# Mutations in a minibinder against an HPr domain-containing protein

The target is an HPr domain-containing protein from unclassified Lachnospiraceae.

Target sequence: MKSVNIVLNSIEKANNFVRDMGSIEGNAVISFGRYYINAKSLLGVFSLDLTKPLELESGNWKEEYDVLVHKYMTDCKERK

Starting binder sequence: SKEEEKQDVKQVRKVVEEAKEFVEFVRKNGTGVSPEFLKKLLGKPIEFLEMLIEQNKHNPILARFYRRQKEEVEELMQ

Every structure and outcome here is computed: a model's assessment of the predicted interface decides each verdict, with no laboratory measurement.

## Tyrosine in place of Phe22

Phe22, in the binder's first helix, has no consistent contact with the target. Is it true that tyrosine here would impair predicted recognition?

Not true; predicted recognition improves. Tyr22 adds a hydroxyl but makes no consistent contact either, so the contacts do not explain the gain. This mutant becomes the template, the best design so far, on which new mutants are built and against which they are judged.

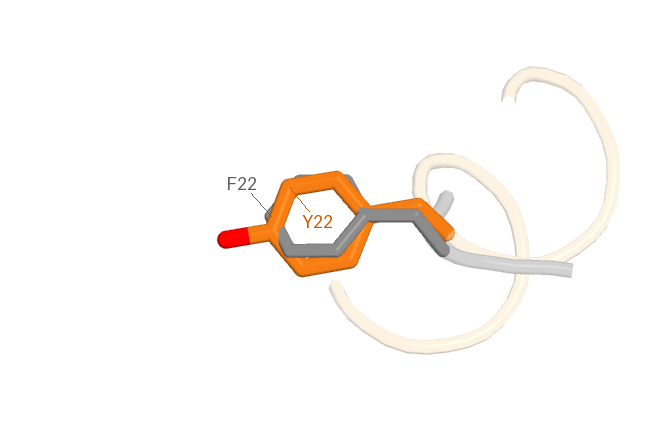
Tyrosine (orange) in place of Phe22 (gray), with no target residue (otherwise blue) near enough to draw. Only one of the repeated predictions is pictured each time, with dashes for its possible hydrogen bonds; some don't hold up in repeat predictions, and the text doesn't count them.

## Asparagine in place of Asp8, leucine in place of Gln11, asparagine in place of Phe48

In the first helix, Asp8 and Gln11 hydrogen-bond to target Asn15, and Asp8 forms a salt bridge with target Arg19. Phe48, in the second, lies against target Ile11, Asn15, Leu42 and Phe46. Is this mutant's predicted binding tighter, looser or the same?

Much looser, and the model cannot place the binder reliably. Both polar and hydrophobic contacts may suffer, but this mutant cannot separate their effects.

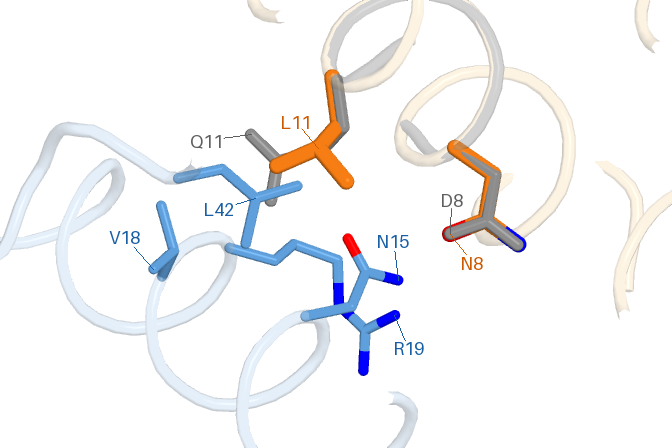
Leucine in place of Gln11 and asparagine in place of Asp8, overlaid on the template's pose by target Asn15, Val18, Arg19 and Leu42.

## Leucine in place of Gln11

Gln11 hydrogen-bonds to both the side chain and backbone of target Asn15 and touches target Leu42. Does leucine alone make the modelled binder less effective?

Yes, far less effective, with no dependable docking. Leucine is similar in size but has no amide, which suggests that this site needs hydrogen bonds as well as bulk.

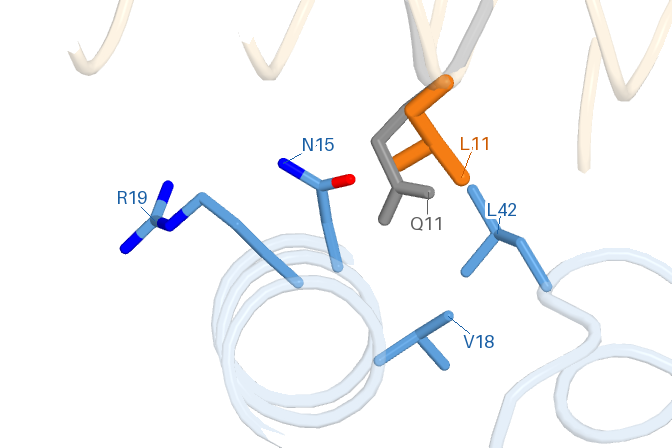
Leucine in place of Gln11, overlaid on the template's pose by target Asn15, Val18, Arg19 and Leu42.

## Leucine in place of Gln11, valine in place of Pro45, asparagine in place of Phe48

Gln11 bonds to target Asn15, while Pro45 and Phe48, in the second helix, meet target Phe46. These mutations would impair predicted recognition: true?

True, and severely, leaving the binder's position uncertain. Leucine at position 11 is damaging enough alone, so this says little about the other two.

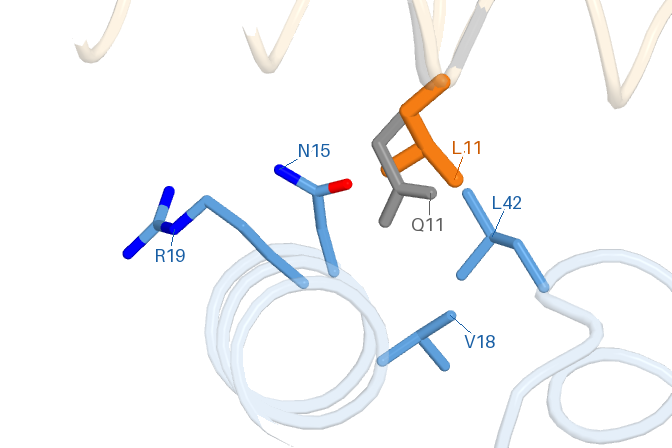
Leucine in place of Gln11, superimposed on the template's pose near target Asn15, Val18, Arg19 and Leu42.

## Isoleucine in place of Lys14, serine in place of Ala19, proline in place of Glu47

In the first helix, Lys14 hydrogen-bonds to the backbone of target Lys40, and Ala19 grazes target Leu43. In the second, Glu47 brushes target Ile11. Should we expect tighter, looser or unchanged binding?

Far looser, with no clear predicted arrangement. Isoleucine cannot supply lysine's hydrogen bond, and proline may distort the helix, though neither cause is isolated.

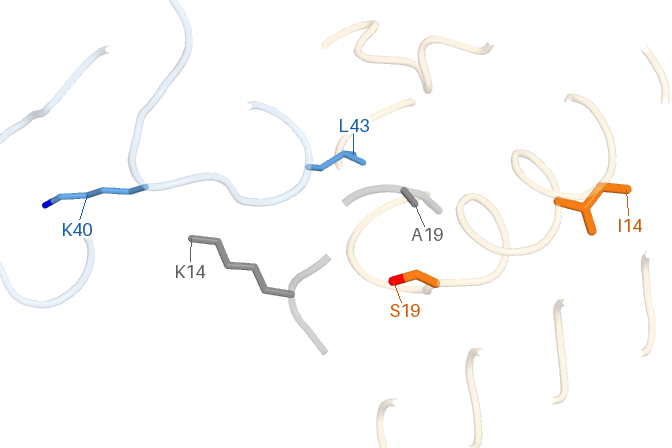
Isoleucine in place of Lys14 and serine in place of Ala19, overlaid on the template's pose by target Lys40 and Leu43.

## Glutamine in place of Glu4, alanine in place of Gln11, leucine in place of Phe48

Glu4, early in the first helix, just reaches target Arg19. Gln11 bonds to target Asn15, and Phe48 covers the neighboring hydrophobic patch. Is this mutant predicted to bind less effectively?

Yes, much less, and its placement is unreliable. Losing the amide and the aromatic ring could each contribute.

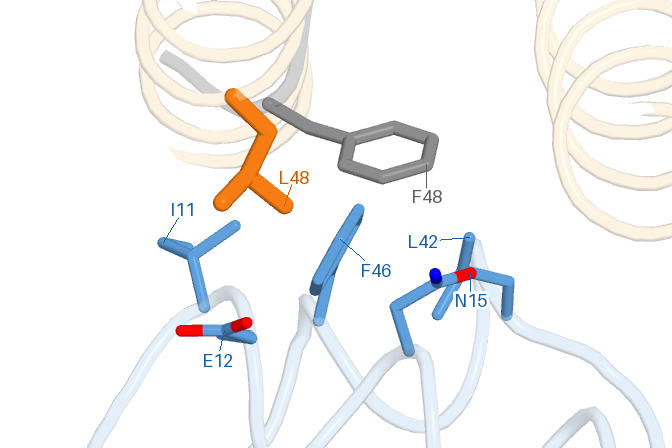
Leucine in place of Phe48, overlaid on the template's pose by target Ile11, Asn15, Leu42 and Phe46.

## Glutamine in place of Leu41, valine in place of Lys44, histidine in place of Pro45

Along the second helix, Leu41 touches target Leu43, Lys44 lies against target Ile11, Phe46 and Leu50, and Pro45 meets target Phe46. What is the predicted verdict: tighter, looser or the same?

Much looser, without a trustworthy complex. Two more polar side chains and a shorter one probably suit this nonpolar surface poorly.

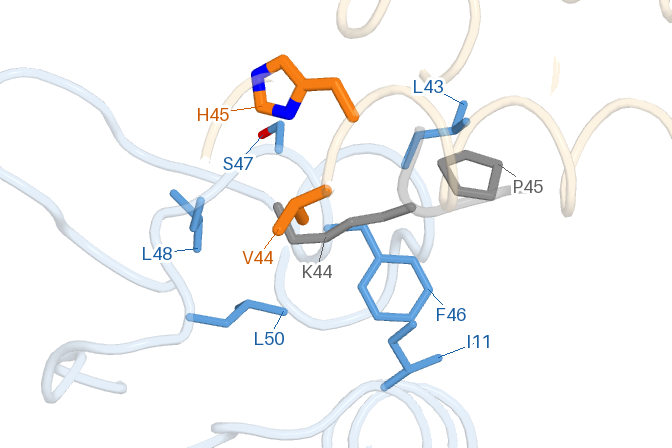
Valine in place of Lys44 and histidine in place of Pro45, near target Ile11, Leu43, Phe46 and Leu50.

## Lysine in place of Gln7, tyrosine in place of Lys44, isoleucine in place of Met51

Gln7, in the first helix, rests against target Arg19. In the second, Lys44 hydrogen-bonds to the backbone of target Phe46, and Met51 touches target Glu12. Is it true that modelled recognition would suffer?

True, greatly; no convincing arrangement emerges. Charge repulsion at target Arg19 and loss of the backbone bond are both plausible causes.

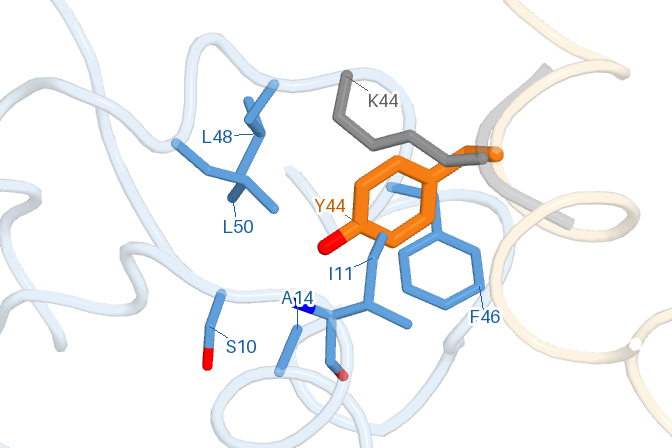
Tyrosine in place of Lys44, overlaid on the template's pose by target Ile11, Phe46, Leu48 and Leu50.

## Asparagine in place of Phe48

The ring of Phe48 spans target Ile11, Asn15, Leu42 and Phe46. With asparagine as the only mutation, is computed binding tighter, looser or unchanged?

Far looser, and the docking becomes uncertain. A small polar amide probably cannot cover the hydrophobic surface that the ring buries.

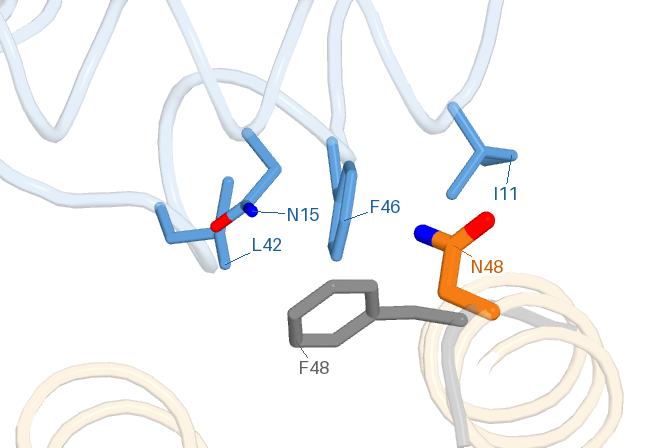
Asparagine in place of Phe48, superimposed on the template's pose near target Ile11, Asn15, Leu42 and Phe46.

## Asparagine in place of Asp8

Asp8 hydrogen-bonds to target Asn15 and pairs its negative charge with target Arg19. Does neutral asparagine make predicted binding less effective?

Yes, less effective. Asn8 keeps the hydrogen bond but loses the salt bridge, the likely cost. Elsewhere, binder Glu18 gains a hydrogen bond to the backbone of target Leu43 and binder Leu41 meets target Ser47, while binder Lys44 loses touch with target Leu50.

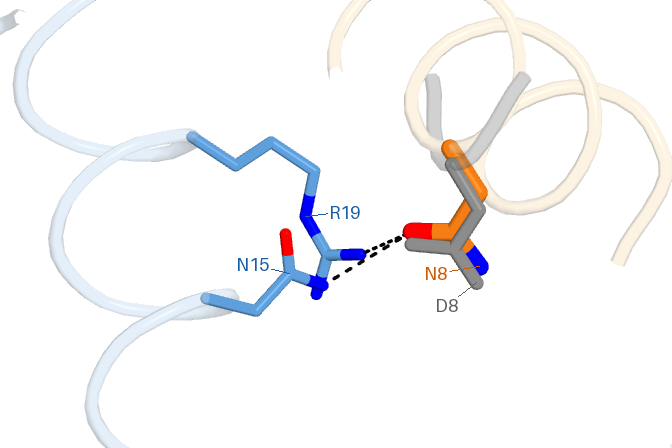
Asparagine in place of Asp8, beside target Asn15 and Arg19.

## Histidine in place of Pro45

Pro45 sits against target Phe46. Histidine alone would impair predicted recognition: true?

True, by a wide margin, and the model cannot settle on a placement. The larger, polar ring may not fit a space suited to a compact nonpolar side chain.

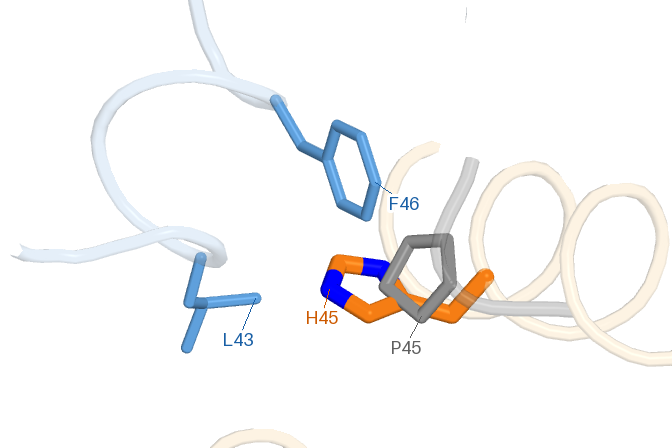
Histidine in place of Pro45, overlaid on the template's pose by target Leu43 and Phe46.

## Isoleucine in place of Gln55

Gln55, in the second helix, only grazes target Glu12. Is binding with isoleucine expected to be tighter, looser or the same?

Much looser, with no reliable modelled complex. So light a contact does not explain so large a loss.

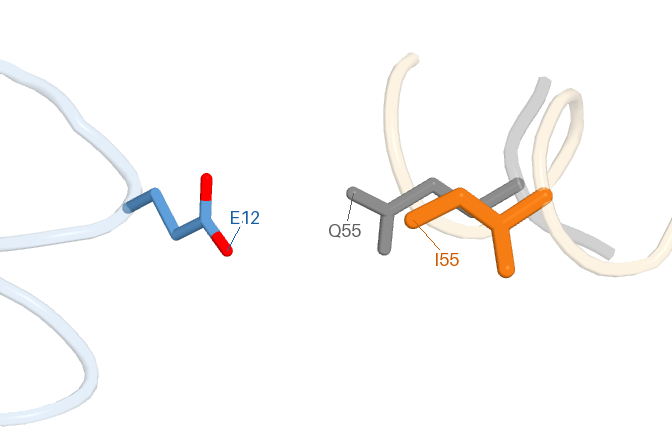
Isoleucine in place of Gln55, beside target Glu12.

## Leucine in place of Asp8

Asp8 engages target Asn15 and Arg19. Does leucine render the modelled binder less effective?

Yes, far less effective, and its position is unresolved. Leucine can form neither the salt bridge nor the hydrogen bond, which may be why it fares worse than asparagine.

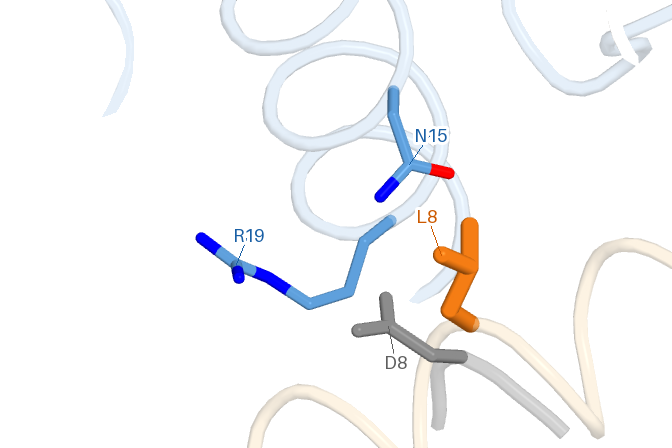
Leucine in place of Asp8, beside target Asn15 and Arg19.

## Leucine in place of Ala19, tryptophan in place of Phe48, methionine in place of Gln55

Ala19 and Gln55 lightly touch target Leu43 and Glu12, respectively, while Phe48 covers the hydrophobic patch. Is it true that these replacements would impair predicted recognition?

True, markedly, with no credible docking. The bulkier leucine and tryptophan might crowd the interface, but the mutation at position 55 could also be responsible.

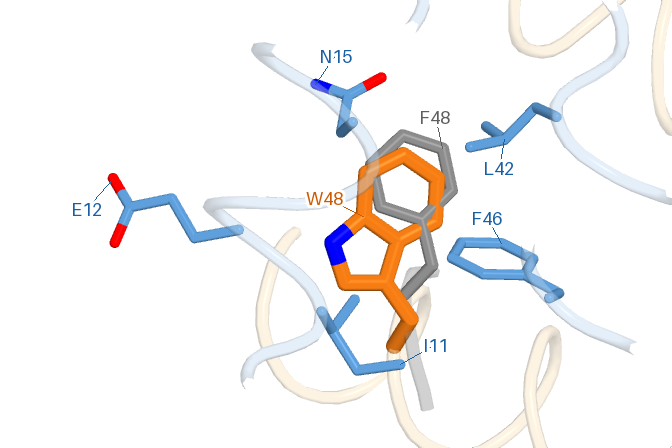
Tryptophan in place of Phe48, overlaid on the template's pose by target Ile11, Asn15, Leu42 and Phe46.

## Methionine in place of Lys44

Lys44 runs along target Ile11, Phe46 and Leu50 and hydrogen-bonds to the backbone of that Phe46. Does methionine give tighter, looser or equal predicted binding?

Far looser, and the placement is doubtful. Methionine is also long and flexible but lacks the charged amino group, suggesting that lysine's tip matters.

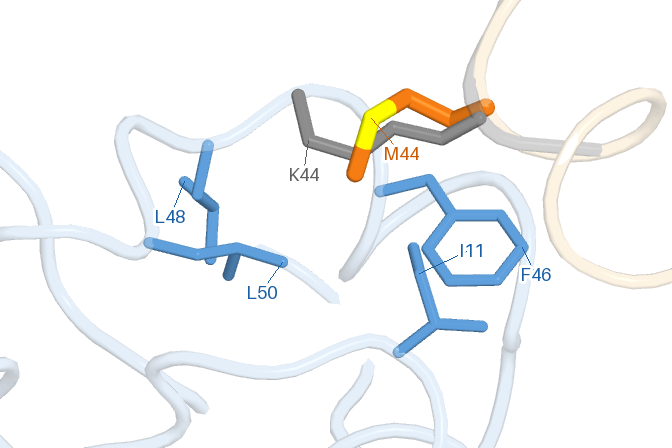
Methionine in place of Lys44, near target Ile11, Phe46, Leu48 and Leu50.

## Alanine in place of Leu41, phenylalanine in place of Glu47, alanine in place of Met51

Leu41 contacts target Leu43, Glu47 skims target Ile11, and Met51 leans on target Glu12. Is this mutant expected to bind less effectively?

Yes, much less, with no well-defined complex. The alanines probably give up useful packing, although the new ring's effect cannot be separated from theirs.

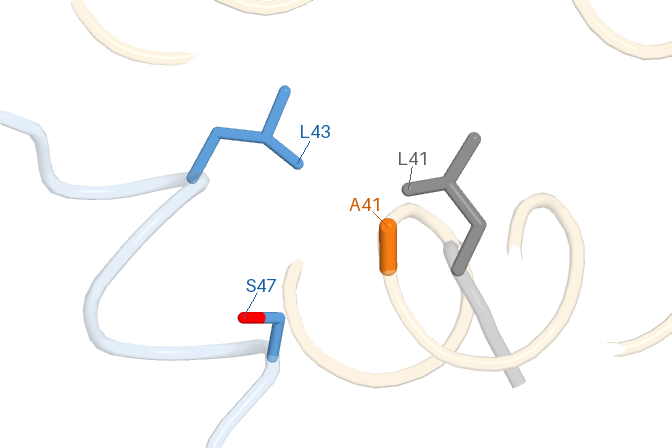
Alanine in place of Leu41, beside target Leu43 and Ser47.

## Lysine in place of Glu18

Glu18, in the first helix, hydrogen-bonds to target Ser41 and touches target Leu43. Reversing its charge would impair computed recognition: true?

True, severely, and the binder has no assured position. Lysine cannot accept a hydrogen bond from serine as glutamate can, a likely reason for the loss.

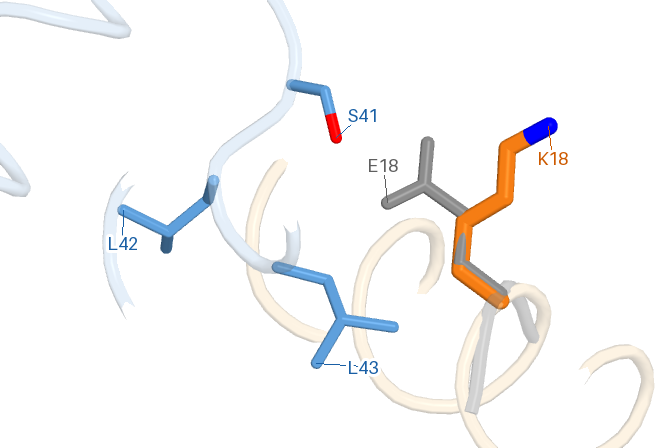
Lysine in place of Glu18, overlaid on the template's pose by target Ser41, Leu42 and Leu43.

## Aspartate in place of Glu5, asparagine in place of Asp8, valine in place of Pro45

The template still carries Tyr22 as its only mutation. Its Glu5, in the first helix, has no consistent target contact, Asp8 engages target Asn15 and Arg19, and Pro45 touches target Phe46. Is predicted binding tighter, looser or the same?

Much tighter, and this mutant becomes the template. Asp5 makes no consistent contact, Asn8 hydrogen-bonds to both target Asn15 and Arg19, and Val45 rests on target Phe46. Binder Glu4 now lies against target Arg19 in a salt bridge, and binder Gln11 reaches target Val18, while binder Lys44 loses target Leu50.

Asn8 alone is unfavorable, so its context evidently matters. Glu4 may take over the lost charge pairing, and valine may allow a more regular helix than proline while staying compact. No single mutation can be given the credit.

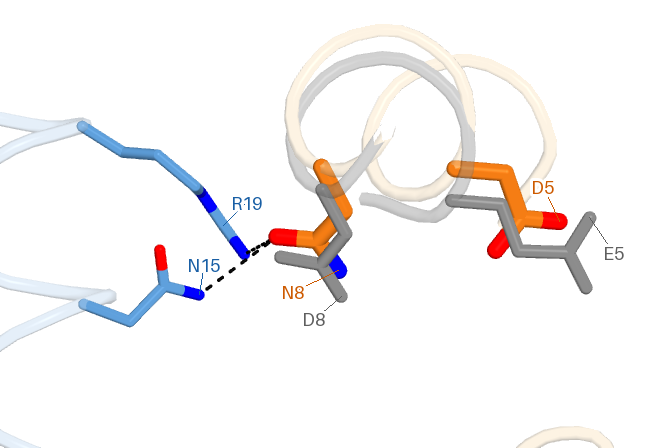
Asparagine in place of Asp8 and aspartate in place of Glu5, with target Asn15 and Arg19.

## The design with Asp5, Asn8, Tyr22 and Val45

This last template is the best overall, with a confidently modelled interface and far better predicted binding than the start.

Final binder sequence: SKEEDKQNVKQVRKVVEEAKEYVEFVRKNGTGVSPEFLKKLLGKVIEFLEMLIEQNKHNPILARFYRRQKEEVEELMQ

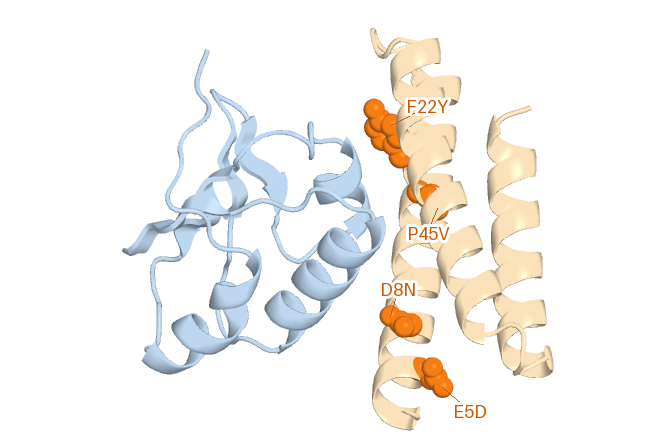
The final complex, with the target pale blue, the binder pale orange and side chains that differ from the start as orange spheres.

## What this target wants from a binder

Along the binder's first helix, the predictions favor polar partners: an amide at position 11 for target Asn15, a carboxylate at 18 for target Ser41, and a hydrogen-bonding side chain at 8. Target Arg19 appears to want an acidic partner, supplied by binder Asp8 or Glu4. Binder Lys14 bonds to the target backbone and Val15 covers target Leu42 and Leu43, though neither is tested alone.

Along the second helix, they favor close packing around target Ile11, Leu42, Leu43 and Phe46. The binder supplies this with phenylalanine at 48, a compact nonpolar residue at 45 and a lysine at 44 that also bonds to the target backbone, supported by Leu41.

The predictions disfavor leucine at 8 or 11, lysine at 18, methionine at 44, histidine at 45, asparagine at 48 and isoleucine at 55. A mutation that is unfavorable alone can still belong to a better combination, as Asn8 does.